Scientist: The target is methylated-DNA--protein-cysteine methyltransferase from Betaproteobacteria, possibly a single domain of it, and the binder is a nanobody.

Target sequence: MPRPDQYPEYQAVIATPVGPIGLAADGDVLVRLDFLPESLPLRPTQSAILREVERQLHAWFADPDVVFDIPWRADGSPHQQRVWQAIYAIGVGKTRTYAEIAHEVGSVARAVGGACGMNPIPIIIPCHRVVAANGLGGFNANRNGRDWLPIKRWLLTHEMQDLFAGESRGA

Starting nanobody: QLQLVESGGGLVQAGGSMRLSCAASRNITDLQLGWHRQAPGKQRELVAKIIGFFPDYADSVKGRFTISRDNTKNTVYLQMNSLKVEDTAVYYCAAGLYETKKIYWGQGTQVTVSS

Backbone model:
Amino acid sequence: MPRPDQYPEYQAVIATPVGPIGLAADGDVLVRLDFLPESLPLRPTQSAILREVERQLHAWFADPDVVFDIPWRADGSPHQQRVWQAIYAIGVGKTRTYAEIAHEVGSVARAVGGACGMNPIPIIIPCHRVVAANGLGGFNANRNGRDWLPIKRWLLTHEMQDLFAGESRGA
Amino acid sequence: QLQLVESGGGLVQAGGSMRLSCAASRNITDLQLGWHRQAPGKQRELVAKIIGFFPDYADSVKGRFTISRDNTKNTVYLQMNSLKVEDTAVYYCAAGLYETKKIYWGQGTQVTVSS
């Protein structure tokens, strides 16, 4: 299990619309993606895998319909693995509740929330698409000094392209 | 094919409350949902929308109207409180289907607020 009092060393730190994102690879696979404070300096990398991750993330921030093709590994307990697999299957523009995920994987909503918080590669494993029945939910309020809820709101808004904007005036 | 049927409209005194319902012909979980209205001689305008779990409201109704959904009944609601004569309009349910980028509209239900 990841230790909650440790921060991984990032081999790259890139600028994104949701602030700096730290990336780490193990060999040729992505293993860490974290939202970082605005105060952290950017860090370029010569890692081939992380340069490709950066390229695909920028493409995805420009167009939420971009499909990631990145080798990754998310280490965790058998329960975490089941939760992350269920989350990985949630398509862009869709959401599921913590209770719905819990029912699918034979768990409870609180435990699903814990597993979401331990997701080592958010966005790629799209835990922002898991919500409470009556709102955003989620209580990984701070990761590395960043409030997660504004980031989650941004990511969901990015993906859900508002279809009513052009039609609301009766054109 | 998505069909939307509004109900719950009618005559209400100013200051009163009313709840509109919109039954959808399919599961609504992944739909973008909204209520629009058209007053006589005016263009149709957005009243409330809910995309995912994010409600948003026109300034003229904020604090008075609440959009909600019941995915088990494939129904979206508009709770209207503290109604004003200016709220008089035909109210339309709308649903956006992300996969096709199409918006589907109901036939509308009349809400008349009398002083």

Numbering runs sequentially along each chain, not by an antibody scheme. How does this design sit?

Colleague: The structures and binding effects I describe may be plausible, but all are computed and none is measured. The nanobody gathers around the target stretch from Met160 to Phe164. Its Gln32, in CDR1, hydrogen bonds to that backbone, while its Lys49, in CDR2, forms a salt bridge with target Asp162. Binder His36, Ala94 and Ile103 help enclose target Phe164.

Elsewhere, binder Phe53 and Phe54 cover a patch that includes target Val131, Leu136 and Leu156. In CDR3, Tyr98 hydrogen bonds to target Asp65 and Gln161.

Scientist: Call the best design so far the template. What does Q32V in CDR1 do to it?

Colleague: Predicted affinity is lower, so the template stays. Gln32 hydrogen bonds to the backbone of target Met160, Gln161 and Leu163 and lies against Leu163 and Phe164. A short, branched valine may fit poorly here, but the variant cannot be placed reliably on the target, so that is only a guess.

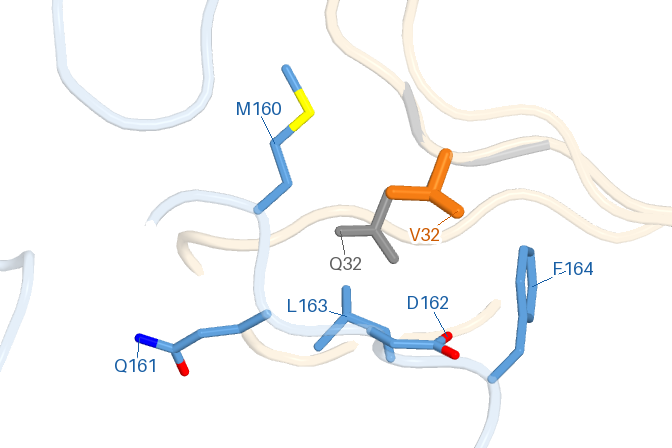
Q32V laid onto the earlier design's pose, with the old side chain gray, the new one orange and target Met160 to Phe164 blue. In every panel, a dashed line is a polar contact in that particular model; the text counts only contacts that most of the models share.

Scientist: What about G52L, in CDR2?

Colleague: It comes out ahead in the prediction and becomes the template. Glycine only grazes target Met160, whereas leucine rests against target Thr95 and Leu156. Binder Phe53 also gains target Leu136, although Phe54 leaves Leu156 and binder Gln32 leaves Phe164. The likely benefit is nonpolar surface buried where there was no side chain.

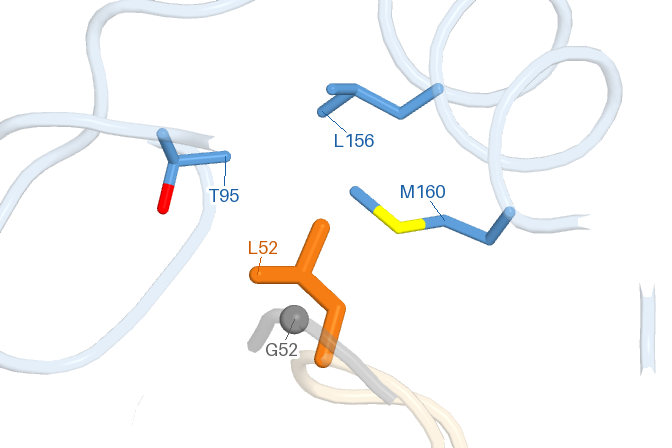
G52L beside target Thr95, Leu156 and Met160.

Scientist: How does D30N in CDR1 compare?

Colleague: Predicted affinity is about the same, and Asp30 stays. The aspartate just brushes target Lys94, while asparagine hydrogen bonds to the backbone and side chain of target Thr95. Meanwhile, binder Gln32 loses its bond to the target Met160 backbone, so gains and losses may cancel.

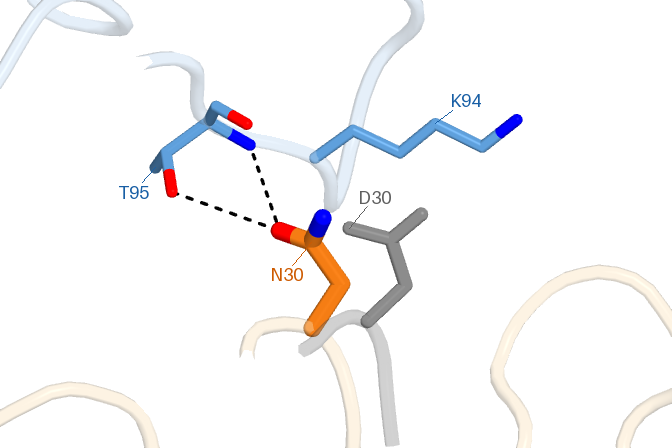
D30N with target Lys94 and Thr95.

Scientist: The next round is D56Y, in CDR2. How does it fare?

Colleague: It is predicted to be damaging and is dropped. Asp56 forms a salt bridge with target Arg169, which tyrosine trades for a glancing touch on target Thr157. In the binder framework, His36 loses target Glu167 and Glu45 loses target Gly170. The charge pair probably helps hold the target's tail against the nanobody.

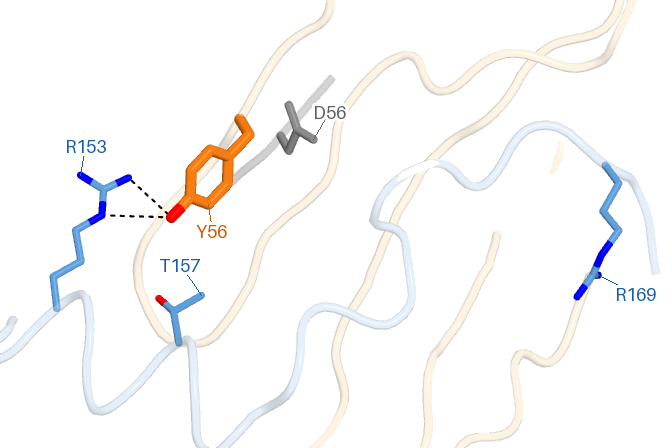
D56Y with target Arg153, Thr157 and Arg169.

Scientist: And the CDR1 substitution T29R?

Colleague: Predicted affinity is higher, so Arg29 joins Leu52 in the template. Threonine has no lasting contact with the target. Arginine forms a salt bridge with target Glu100 and hydrogen bonds to the backbone and side chain of target Thr95, and binder Asp30 gains bonds to Thr95 too. Length and positive charge seem to let this loop reach an otherwise unused acid.

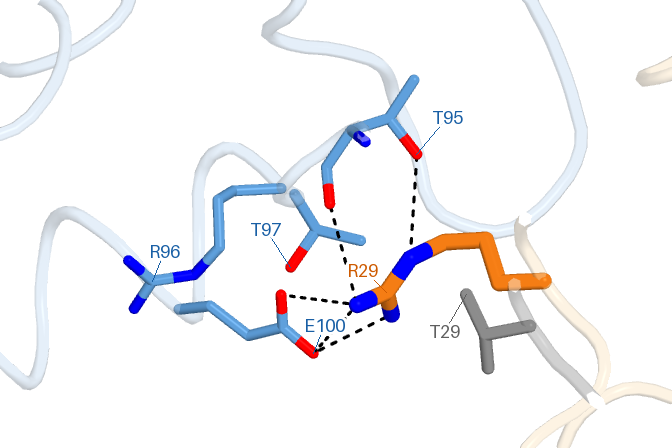
T29R near target Thr95, Arg96, Thr97 and Glu100.

Scientist: What happens with Q32N, a shorter amide?

Colleague: It is predicted to be tolerated, without a gain, so Gln32 remains. In this template, glutamine bonds to the backbone of target Gln161 and Leu163. Asparagine bonds to that of Met160 and Leu163 and adds contact with Phe164, while binder Ile103 loses Leu163. Either amide appears able to serve this stretch of backbone.

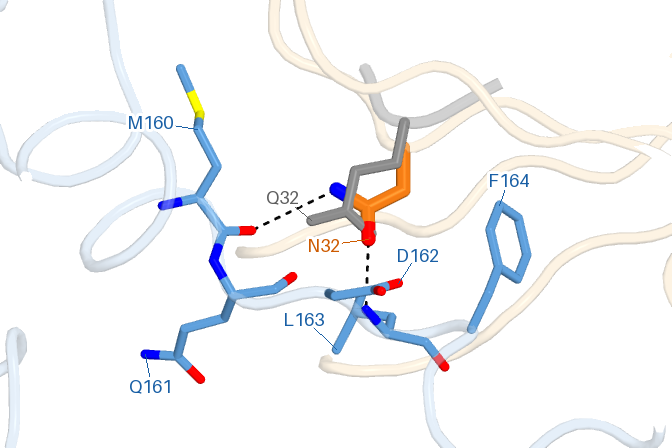
Q32N alongside target Met160 to Phe164.

Scientist: Suppose binder position 29 turns aromatic, with R29Y.

Colleague: That comes out behind in the prediction, and Arg29 is kept. Tyrosine leans on target Thr97 but loses the Glu100 salt bridge and the Thr95 hydrogen bonds. Binder Asp30 also lets go of target Lys94 and Thr95. The new packing, including binder Tyr98 on target Gly93, apparently cannot replace that polar network.

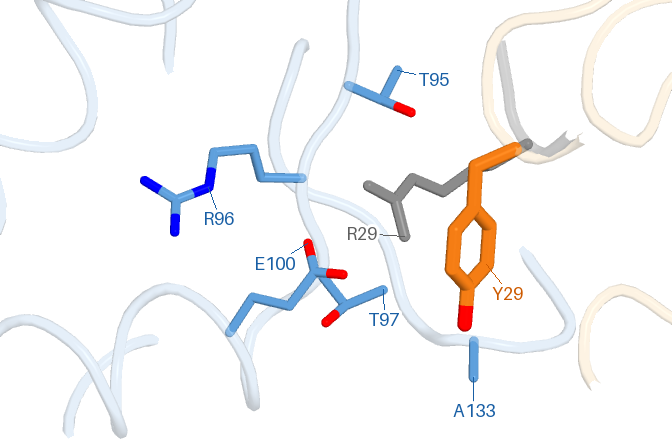
R29Y with target Thr95, Thr97 and Glu100.

Scientist: Over in CDR3, what does L97V do?

Colleague: Predicted affinity hardly moves, and the template is unchanged. Both side chains merely skim target Leu163, and binder Tyr98 picks up target Gly93. With so little contact at position 97, trimming a carbon probably matters little.

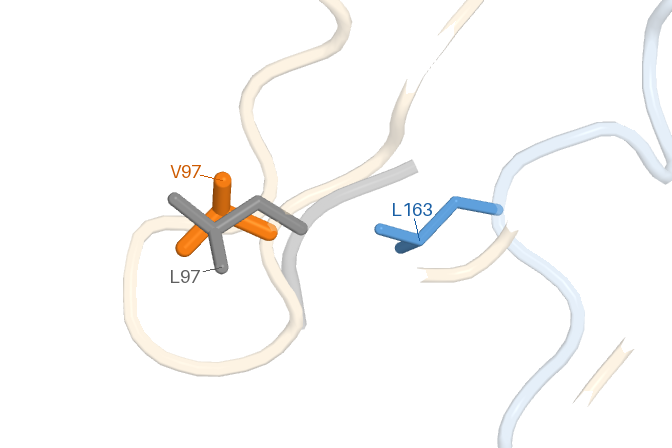
L97V next to target Leu163.

Scientist: How about Q32I, back in CDR1?

Colleague: It comes out level in the prediction, so Gln32 stays. Isoleucine gives up the bonds to the target backbone and instead nestles against Met160, Asp162 and Phe164. Binder Tyr57 also loses its backbone bond to target Arg169. Packing can apparently stand in for hydrogen bonding at position 32. Valine, one carbon smaller, may supply too little of it.

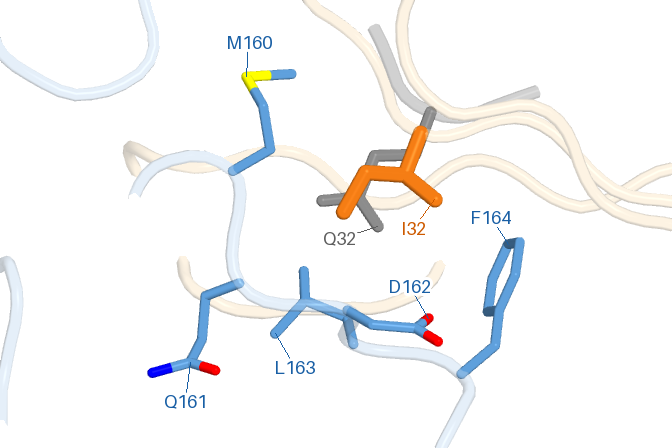
Q32I with target Met160 to Phe164.

Scientist: What follows from K49R in CDR2?

Colleague: The substitution is predicted to be tolerated but no better, and is not carried forward. Arginine keeps lysine's salt bridge with target Asp162 and its packing against Asp162 and Phe164. It avoids lysine's closeness to the positive target Arg169, with no evident benefit. Both bases seem to do the same job.

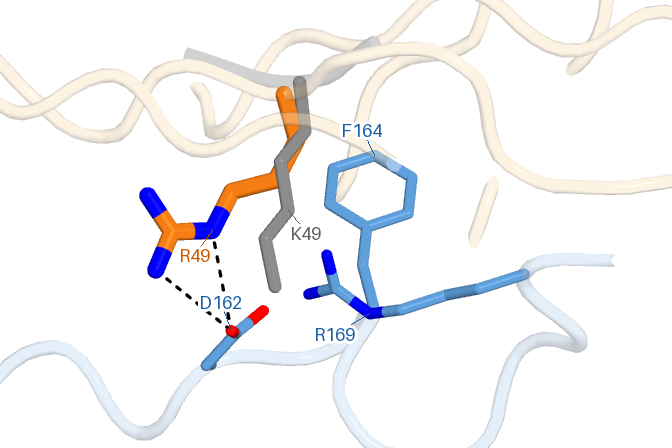
K49R among target Asp162, Phe164 and Arg169.

Scientist: And Y98R, in CDR3?

Colleague: Predicted affinity is much higher, and this becomes the template. Tyrosine hydrogen bonds to target Asp65 and Gln161. Arginine keeps a bond to Gln161, makes a salt bridge with Asp65, bonds to the backbone of target Glu159 and lies against target Val92. Its charged tip offers several hydrogen bond donors, which probably suits this cluster of oxygen atoms. The gain comes even though binder Arg26 now sits near the like-charged target Lys94.

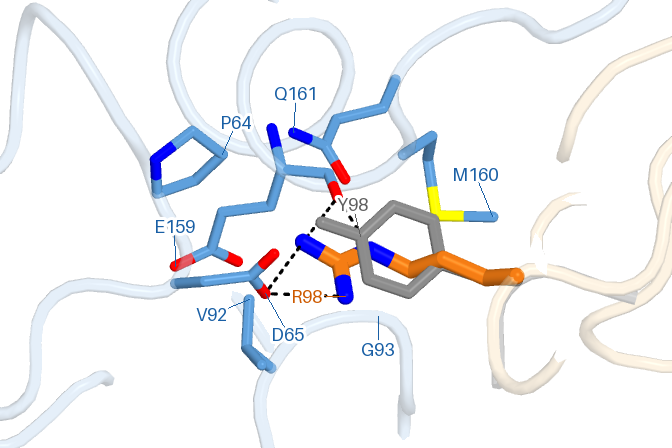
Y98R with target Asp65, Val92, Glu159 and Gln161.

Scientist: Where does K49Y in CDR2 land?

Colleague: Behind the template in the prediction, so Lys49 stays. Tyrosine contacts target Asp162, Phe164 and Arg169, but the salt bridge to Asp162 becomes a hydrogen bond. Binder His36 gains a bond to target Glu167, while binder Tyr57 loses its backbone bond to Arg169. Since lysine and arginine fare alike, the missing positive charge is the likely cost.

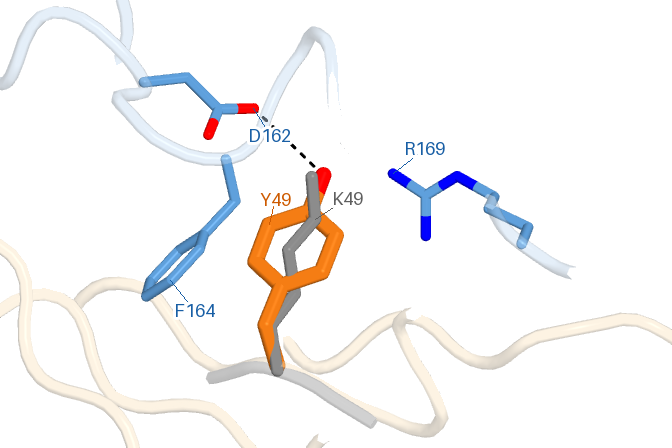
K49Y beside target Asp162, Phe164 and Arg169.

Scientist: What is the effect of F54R, in the same loop?

Colleague: It is predicted to be roughly neutral, and Phe54 is retained. The ring lies against target Leu136 and Arg153, whereas arginine keeps only Arg153 and brings two positive charges together. Binder Gln32 also loses its bond to the target Gln161 backbone, and binder Arg98 loses target Val92. The contacts do not explain why this carries no clear penalty.

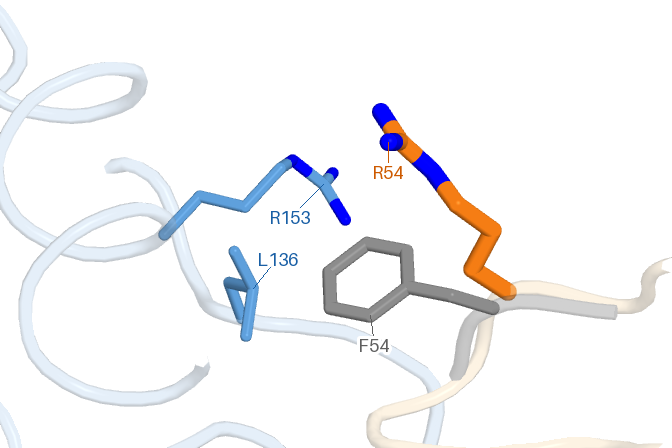
F54R with target Leu136 and Arg153.

Scientist: How does a round with D30Y in CDR1 go?

Colleague: Predicted affinity is essentially unchanged, so the template stands. Tyrosine preserves the contact with target Lys94 and the bond to the Thr95 backbone, but not the bond to its side chain. Smaller shifts run both ways: binder Leu52 gains target Thr95, for example, while binder Gln32 loses target Phe164. As with asparagine, it seems position 30 can do without a charge.

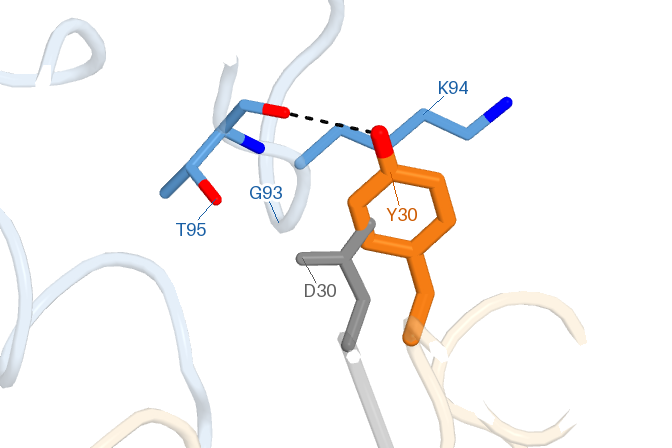
D30Y near target Gly93, Lys94 and Thr95.

Scientist: And R29A, next door?

Colleague: It is predicted to be damaging, and Arg29 stays. Alanine loses the salt bridge to target Glu100 and finds no stable partner, and binder Asp30 loses its bonds to target Thr95. Extra packing by binder Arg98 and Lys101 does not make up for it. Threonine, tyrosine and alanine all trail arginine here, which points to the value of reaching Glu100.

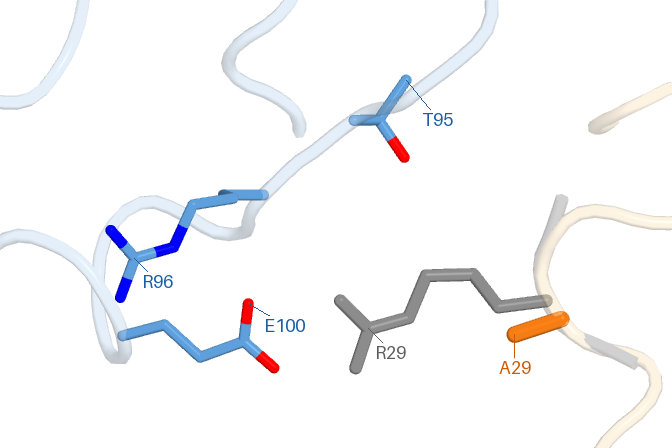
R29A with target Thr95, Arg96 and Glu100.

Scientist: What does F53L do in CDR2?

Colleague: It draws level in the prediction and is not adopted. Leucine covers target Val131, Gly135 and Leu136 as the ring does, missing only Asn134, and binder Phe54 gains target Leu156 and Met160. Binder Asp30 swaps its bonds to target Thr95 for a salt bridge with Arg96. A nonpolar side chain seems sufficient at position 53, with or without a ring.

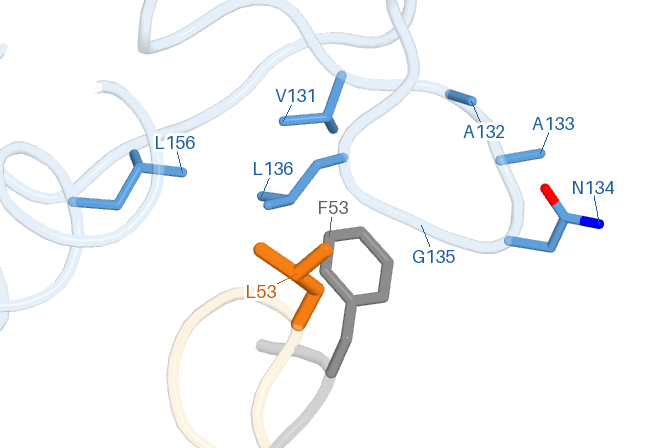
F53L against target Val131 to Leu136, and Leu156.

Scientist: What about Y57W, also in CDR2?

Colleague: It is predicted to be tolerated, with no advantage, so Tyr57 remains. Tyrosine makes a backbone hydrogen bond to target Arg169, while tryptophan has no persistent contact. That bond alone appears to contribute little.

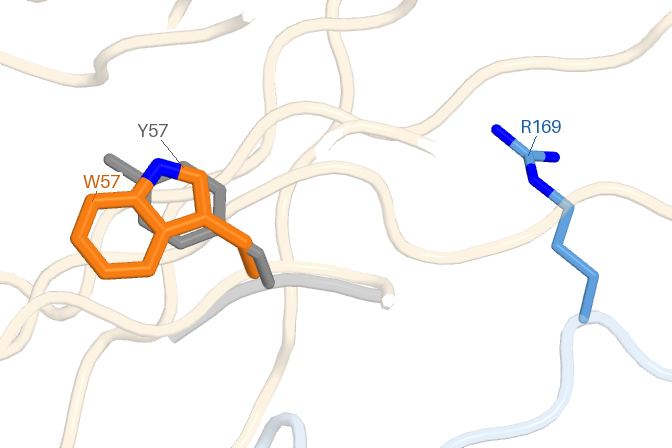
Y57W beside target Arg169.

Scientist: Which design is best overall?

Colleague: The one carrying T29R/G52L/Y98R. It comes out far ahead of the start in the prediction, and its interface is modelled with confidence.

Final nanobody: QLQLVESGGGLVQAGGSMRLSCAASRNIRDLQLGWHRQAPGKQRELVAKIILFFPDYADSVKGRFTISRDNTKNTVYLQMNSLKVEDTAVYYCAAGLRETKKIYWGQGTQVTVSS

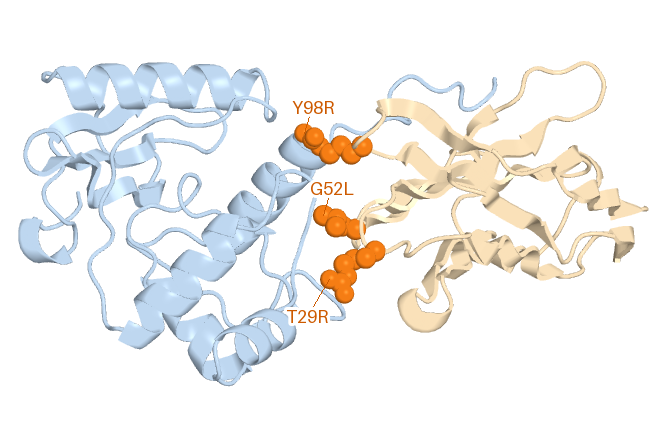
The final complex, with the target pale blue, the binder pale orange and the side chains of T29R/G52L/Y98R as orange spheres.

Scientist: So what does this target want from a binder?

Colleague: The predictions favor matched charges around a packed center on target Met160 to Phe164. Binder Arg98, facing target Asp65, gives the largest predicted gain. The other favored pairs are binder Arg29 with target Glu100, lysine or arginine at binder position 49 with target Asp162, and binder Asp56 with target Arg169.

For packing, they favor leucine over glycine at binder position 52, against target Leu156, and accept phenylalanine or leucine at 53. Binder position 32 takes an amide that bonds to the target backbone or an isoleucine that packs there. Positions 30, 54, 57 and 97 tolerate the substitutions tried without improving.

They argue against valine at binder position 32, against a short side chain at 29, and against giving up a salt bridge for tyrosine at 29, 49, 56 or 98.